The starting design is a small helical binder that rests its first and fourth helices against a glyoxalase-like domain protein from Planctomycetota.

Target sequence: MAWQFVGERDITTPRLNLLVIRSEFPVQTVGFYELLGLNFQEEKHGKGPVHWAAEVDSLVIEVYPAQSFEEVDGTTRIGFEVDDVKSVLALLKDQCDVVSNRKQTQWGLRAVVKDPDGRSVELVHEPES

Starting binder sequence: MSAELARAVVELLRSMPSPEEMGEALRELVRRGSPLAERLLREYEEAAATGDEEAVARAAWRAFYELRDEVRRYREEERRRRQ

Predicted complex (target, then binder):
């Protein structure tokens, strides 16, 4: 039936704490997410490549260089809740491709843009209740 | 566009630390015979002449995306020819 273990579970739900993306154009990709408000630091771990890391709440997002377009994880969608979708789209004007403009949904205002690798980035504002 | 020019575009874009270096990259691509870079360089220089840092940044972003798209079109055409 379902591919799950059926049994007693005495653990809490984990929190997502790390997301690593690979970019053919890492510097421009870092710049794109900095336009969204993230703050990246350049890092290097041992003999690994130079990469960039930003903390968003308790989540670390890392941008690593890809050696070719084929190594880019460009089908992954990343979502951000933002305070004002219109303001973010205005900041991004002429600095990204827009897939869908602001749209009211049952989950709030939503837009989709593309980062420098073509990865879909969803921007949503959920109204306060 | 040639394989050699496409490699030069990617190399220059990957190594660029900030939008302010787009002008030098575009001048190099013009020297290598890129017609697209000739237009992008004129647009970039027009923005720089205004003294508006935001205008320069927007011109640099536009140049990045146009160069990326030209390389992507070239790669897709090469892939199709090999199939």
């Amino acid at each position: 039936m379902a591919w799950q273990f059926v049994g007693e579970r005495d653990i809490t739900t984990p929190r997502l704490n790390l997301l690593v993306i690979r970019s053919e154009f890492p510097v421009q990709t870092v710049g794109f997410y900095e336009l969204l408000g993230l703050n990246f630091q350049e890092e290097k771990h041992g003999k690994g490549p130079v990469h960039w890391a930003a903390e968003v709440d308790s989540l670390v997002i890392e941008v690593y260089p890809a050696q070719s377009f084929e190594e880019v994880d460009g089908t992954t969608r990343i979502g951000f809740e933002v305070d004002d979708v219109k303001s973010v789209l205005a900041l991004l004007k002429d600095q990204c491709d827009v897939v869908s403009n602001r749209k009211q949904t049952q989950w709030g205002l939503r837009a989709v843009v593309k980062d420098p690798d073509g990865r879909s980035v969803e921007l949503v504002h959920e109204p306060e209740s | 566009m040639s394989a050699e020019l496409a490699r030069a575009v990617v190399e220059l874009l990957r190594s660029m630390p900030s939008p302010e270096e787009m002008g030098e990259a575009l001048r190099e691509l013009v020297r290598r015979g890129s017609p697209l870079a000739e237009r992008l360089l004129r647009e970039y220089e027009e923005a720089a002449a205004t003294g508006d840092e935001e205008a320069v940044a927007r011109a640099a972003w536009r140049a990045f995306y146009e160069l990326r798209d030209e390389v992507r079109r070239y790669r897709e055409e090469e892939r199709r020819r090999r199939q």

From helix 1, binder L13 lies against target F25 and makes a backbone hydrogen bond to Q28, while binder R14 hydrogen-bonds to the target backbone at E24 and A66. Helix 4 supplies the aromatic side chains. Its W61 nestles among target Q28, G31, F32, L35, Q95 and P116, with a hydrogen bond to Q95. Its F64 covers target F25, Q28 and P116, and its Y65 leans on target Q95, C96 and P116 while bonding to the Q95 backbone.

Arginines line the same helix. Binder R58, R68 and R72 bond to the target backbone at K93, P116 and D117, respectively. R68 also lies along target F25 and forms a salt bridge with D97, and binder R75 pairs with target E24.

All structures and outcomes here are computed, with each verdict coming from a predicted interface score and none from an experiment. Substitutions are always in the binder, and each trial is compared with the baseline, the best design up to that point.

The first trial changes A to V at position 57, and the score is essentially unchanged. This helix 4 alanine has no lasting contact with the target, and the larger valine only grazes target Q95. Binder W61 loses its contacts with target G31 and F32 at no apparent cost. The starting design remains the baseline.

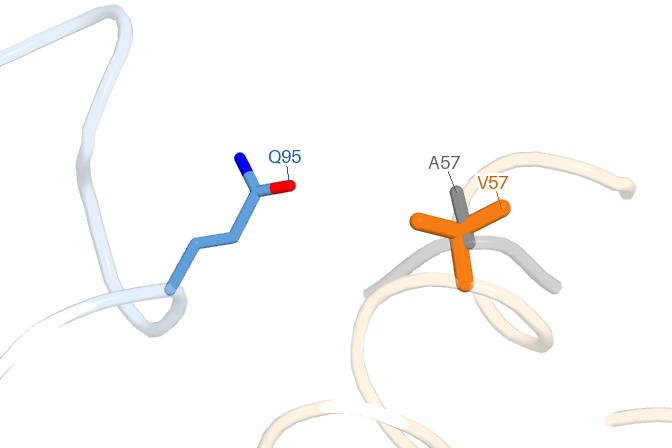
A to V at position 57 beside target Q95, with the old side chain gray, the new one orange and target residues blue. Each close-up shows one of several predicted models, with close polar atoms joined by dashes; some don't hold up in repeat predictions, and the text doesn't count them.

Trial 2 combines F to W at position 64 with Y to N at position 65. The pair is computed to be strongly unfavorable and is dropped. The model cannot place this binder reliably, so there are no new contacts to read. Both original rings lie against target P116. Tryptophan may crowd that area, or asparagine may leave it uncovered, but the effects cannot be separated.

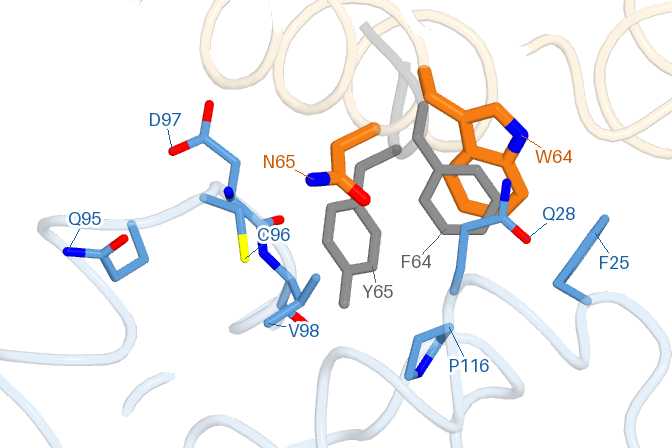
F to W at position 64 and Y to N at position 65, with target F25, Q28, Q95, C96 and P116.

In trial 3, L to E at position 5 makes the design far less likely to bind, by the model. This helix 1 leucine has no regular target contact, yet the variant has no dependable docking position. One inference is that leucine helps hold the binder's helices together, a job for which charged glutamate is poorly suited. Leucine stays.

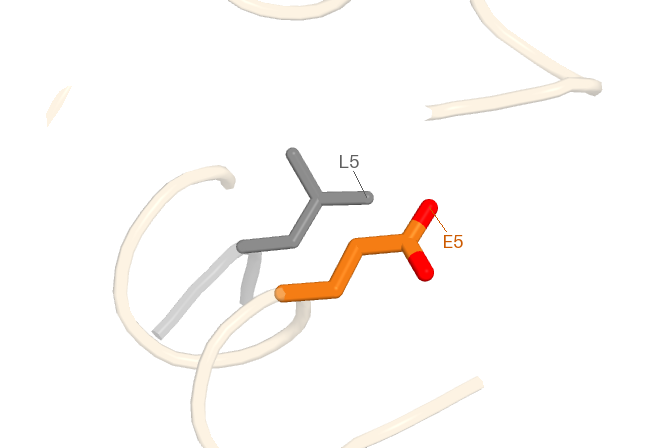
L to E at position 5, with no target residue near enough to draw.

Trial 4 makes P to G at position 17 together with A to V at position 57. The result is superior by the score and becomes the baseline. In the loop after helix 1, glycine skims target V27 just as proline does. Valine again grazes target Q95, and binder W61 loses touch with target G31. Since valine alone is neutral, the gain points to glycine, alone or in combination. A more flexible loop may settle better, though the contacts do not show why.

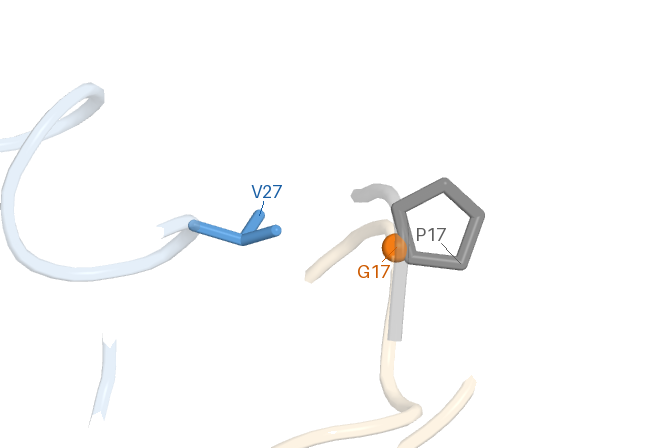
P to G at position 17, near target V27.

Trial 5 tries V to E at position 57, which the model treats as about even. Glutamate has the same marginal contact with target Q95 as valine. Binder W61 regains target G31 but loses its hydrogen bond to Q95, and binder R58 loses its bond to the target K93 backbone. Position 57 seems peripheral enough to accept a charge. The baseline keeps valine.

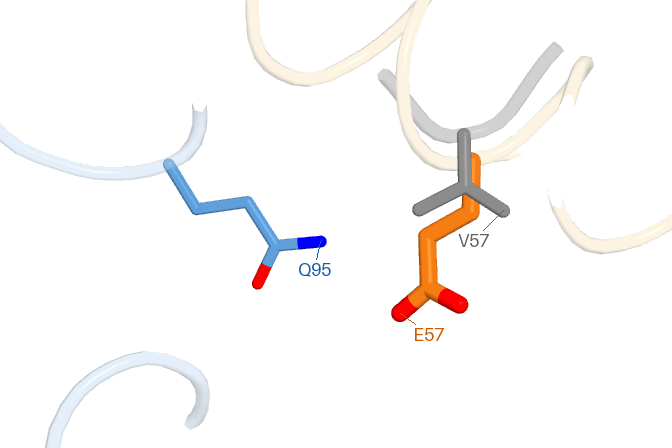
V to E at position 57, next to target Q95.

L to F at position 13 and Y to V at position 65 make up trial 6, which is inferior by the score. Phenylalanine preserves leucine's contacts with target F25 and Q28. Valine only brushes target C96, giving up tyrosine's broad contact and its bond to the Q95 backbone. Elsewhere, binder V10 reaches target F25, W61 trades its Q95 hydrogen bond for contact with C96, R58 shifts from K93 to D94, and R14 releases E24. The short valine is a plausible cause, though it is not tested alone. Neither substitution is kept.

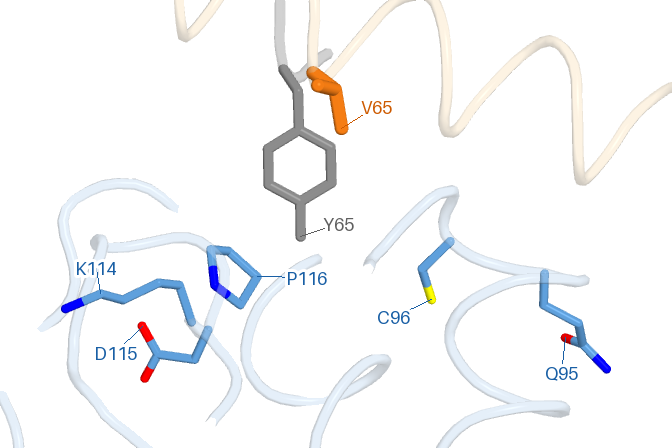
Y to V at position 65, with target Q95, C96 and P116.

Trial 7 pairs Y to Q at position 65 with R to F at position 75, and predicted binding becomes much less likely. No trustworthy complex emerges. In the baseline, binder R75 pairs with target E24 and also rests against target F69. Phenylalanine cannot form that salt bridge, and glutamine lacks tyrosine's flat ring, so either loss could matter. The baseline stands.

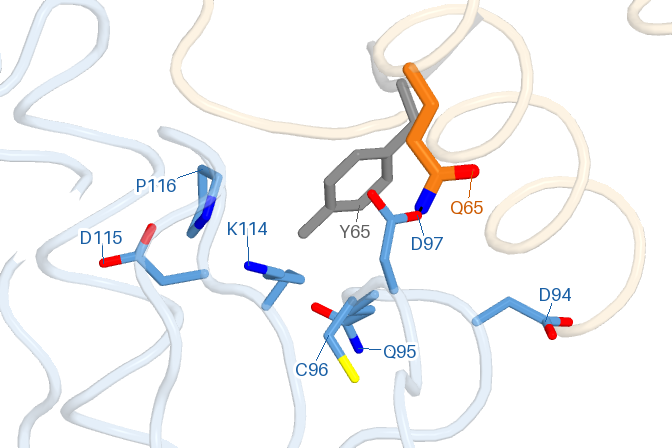
Y to Q at position 65, with target Q95, C96, D97 and P116.

For trial 8, the substitutions are R to S at position 14 and Y to F at position 65. Together they are computed to be highly unfavorable and are discarded. Serine appears too short to reach the target backbone at E24 and A66. Phenylalanine keeps the ring contacts but has no hydroxyl to offer the target Q95 backbone. Binder W61 also loses its bond to Q95, and binder D69 comes near the like-charged target D97, while binder R68 gains a bond to the target D115 backbone. Preserving the ring contacts is not enough in this pair.

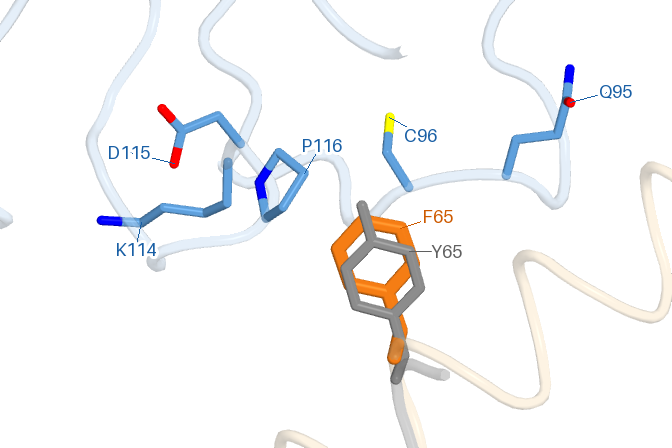
Y to F at position 65, with target Q95, C96 and P116.

Trial 9 introduces V to I at position 30 and Y to W at position 74. By the model, this design is more likely to bind, and both substitutions enter the baseline. Neither site, in helix 2 and helix 4 respectively, holds a contact with the target before or after. The only interface change is that binder W61 again meets target G31. The larger side chains might steady the binder's fold, but neither can be credited individually.

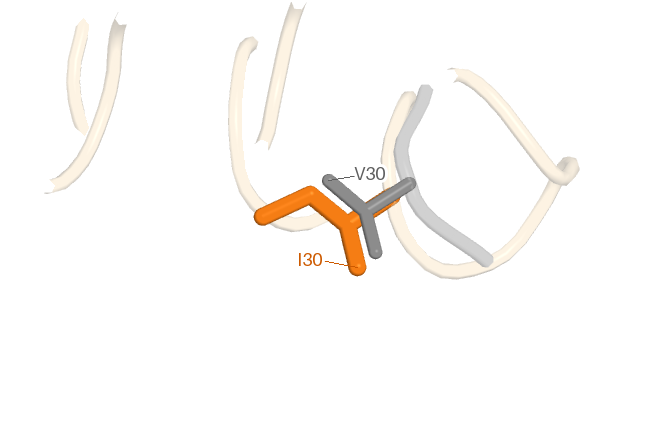
V to I at position 30, with no target residue within drawing range.

With R to T at position 58 and R to F at position 68, trial 10 is far inferior by the score and is set aside. The model finds no convincing arrangement for the two proteins. Threonine probably cannot span the distance to the target K93 backbone. Phenylalanine might cover target F25, but its ring can replace neither the salt bridge to D97 nor the hydrogen bond to P116.

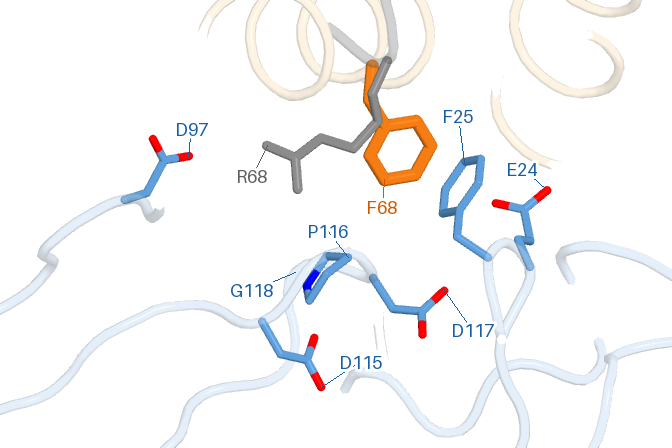
R to F at position 68, with target F25, D97 and P116.

Trial 11 changes V to T at position 57 and R to L at position 68, a combination computed to be very unfavorable. Threonine, like valine, just reaches target Q95. Leucine retains the contact with target F25 but loses arginine's links to D97 and P116. Binder R72 picks up the target P116 backbone and V10 meets F25, while W61 slips from G31 and F32. Given the earlier tolerance at position 57, the missing arginine is the likelier cause. The baseline is retained.

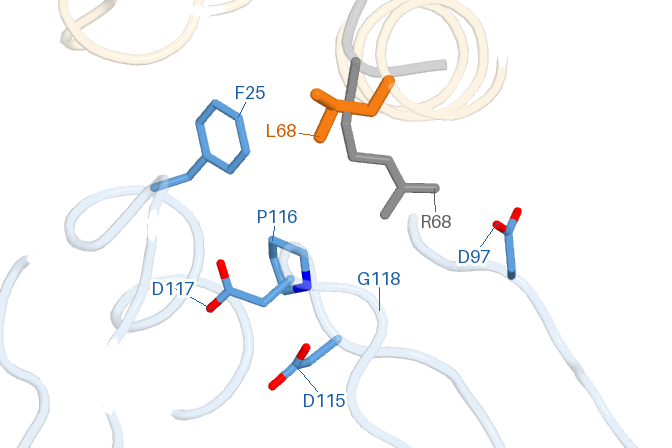
R to L at position 68, with target F25, D97 and P116.

In trial 12, R to W at position 14 and R to W at position 58 leave the binder much less likely to bind, according to the model. Both rings find a surface, W14 against target P65 and W58 against target K93 and Q95. However, the hydrogen bonds to the target backbone at E24, A66 and K93 disappear. These loops seem to favor a long, flexible donor over extra bulk, and both arginines stay.

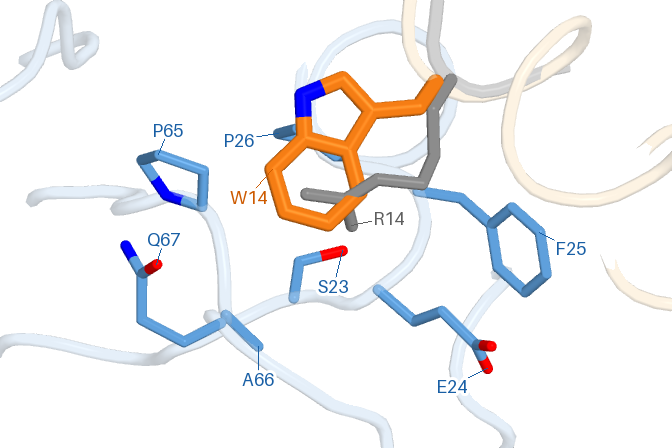
R to W at position 14, with target E24, P65 and A66.

Trial 13 takes F to L at position 64 along with R to F at position 68. The score rates it greatly inferior, and it is not carried forward. The binder's placement is too uncertain to describe. Both original residues touch target F25 and P116, so a smaller side chain at 64 and an uncharged one at 68 may weaken the same patch. Leucine's own effect is unknown.

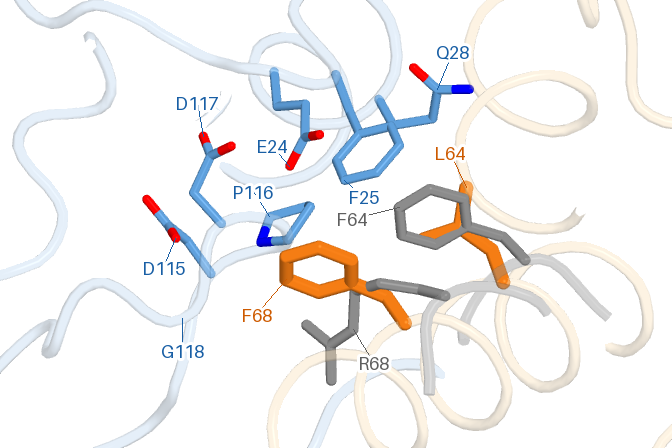
F to L at position 64 and R to F at position 68, with target F25, Q28 and P116.

The sole substitution in trial 14 is M to Y at position 16, which is computed to be favorable and joins the baseline. The loop methionine lightly touches target V27 and Q28, whereas tyrosine makes no persistent target contact. Instead, binder V10 now rests against target F25, and W61 against target L35. The benefit therefore looks indirect, perhaps from a loop arrangement that seats the helices more closely.

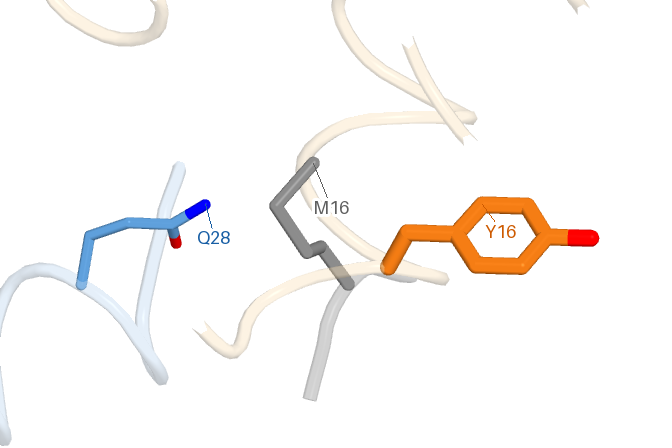
M to Y at position 16, near target Q28.

Trial 15 tests V to F at position 57 with R to K at position 58, and the model finds binding less likely. Phenylalanine loses valine's faint contact with target Q95. Lysine forms a salt bridge with target D94 in place of arginine's bond to the K93 backbone. Positive charge alone may not replace arginine's shape, though the bulky neighbor could also be responsible. Both substitutions are left behind.

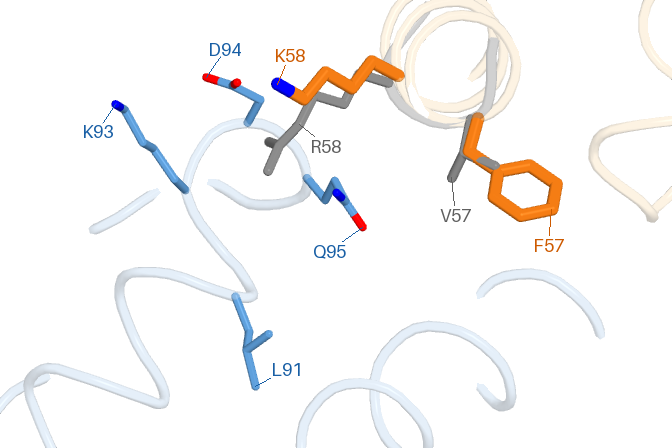
V to F at position 57 and R to K at position 58, with target K93, D94 and Q95.

L to N at position 13 and R to H at position 58, in trial 16, prove markedly inferior by the score. Asparagine keeps the contact with target F25 and the backbone bond to Q28, but a polar amide is probably a poorer partner for an aromatic ring. Histidine lies against target D94 and Q95 without bonding to K93. That bond also vanishes in the neutral trial 5, so its loss is unlikely to be the whole explanation. The baseline holds.

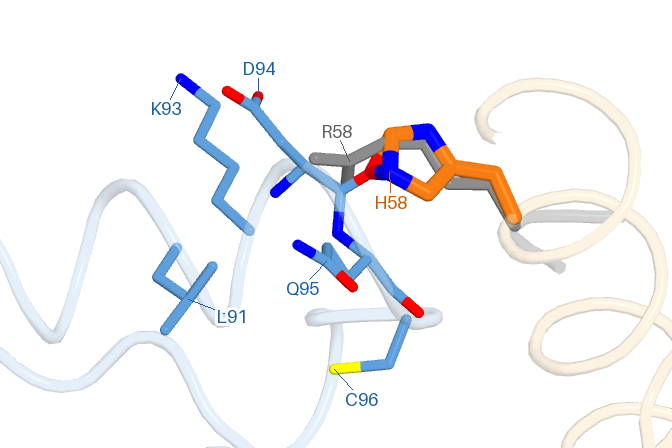
R to H at position 58, with target K93, D94 and Q95.

Trial 17 makes G to P at position 17 and R to Y at position 75. Computed to be sharply unfavorable, the variant yields no reliable complex and is dropped. Proline restores the original stiffness where glycine skims target V27 and Q28, and tyrosine removes the charge that pairs with target E24. The starting design docks with that proline, which casts suspicion on the tyrosine without isolating it.

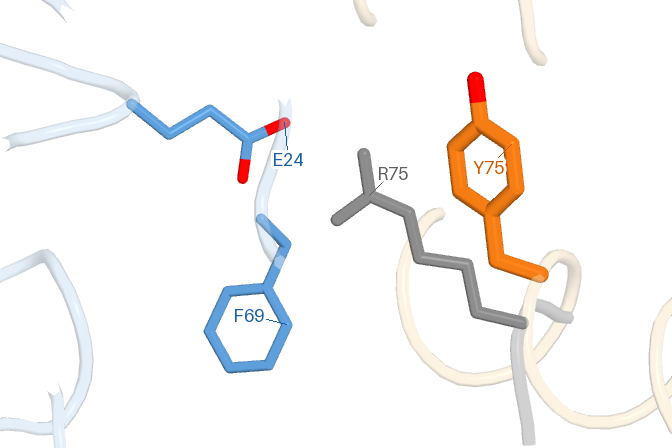
R to Y at position 75, with target E24 and F69.

The best design overall comes from trial 14. It is far superior to the start by the score, and its interface is predicted with confidence. It carries M to Y at position 16, P to G at 17, V to I at 30, A to V at 57 and Y to W at 74.

Final binder sequence: MSAELARAVVELLRSYGSPEEMGEALRELIRRGSPLAERLLREYEEAAATGDEEAVVRAAWRAFYELRDEVRRWREEERRRRQ

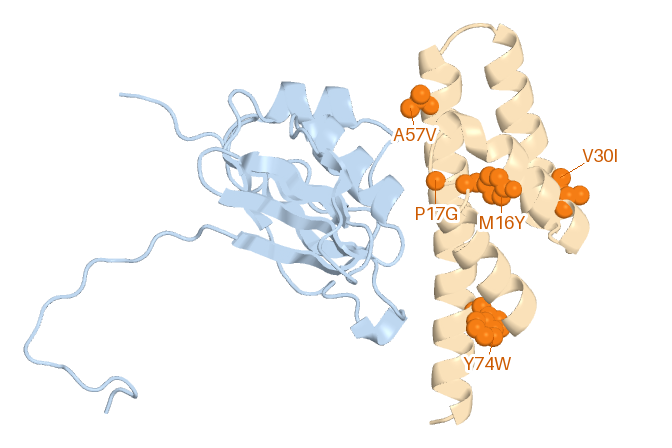
The final complex, with the target pale blue, the binder pale orange and side chains that differ from the start as orange spheres.

For this target, the predictions favor nonpolar cover over F25 and P116, surrounded by polar links. Binder V10, L13 and F64 gather around target F25, W61 spans the surface from Q28 and L35 to Q95 and P116, and Y65 offers a ring and a hydroxyl beside Q95 and C96. Arginines at binder positions 14, 58 and 72 reach the target backbone, while those at 68 and 75 complement target D97 and E24. Positions 10, 61 and 72 are never varied, and the other interface residues change only in pairs, so their individual importance is inferred.

The predictions argue against exchanging the interface arginines for short or hydrophobic side chains, shrinking Y65, or putting an acid at position 5. Position 57 tolerates alanine, valine or glutamate. The computed gains come from outside the main contacts, with tyrosine and glycine in the loop at 16 and 17 and the pairing of I30 with W74, while the aromatic and arginine side chains that carry the interface stay in place.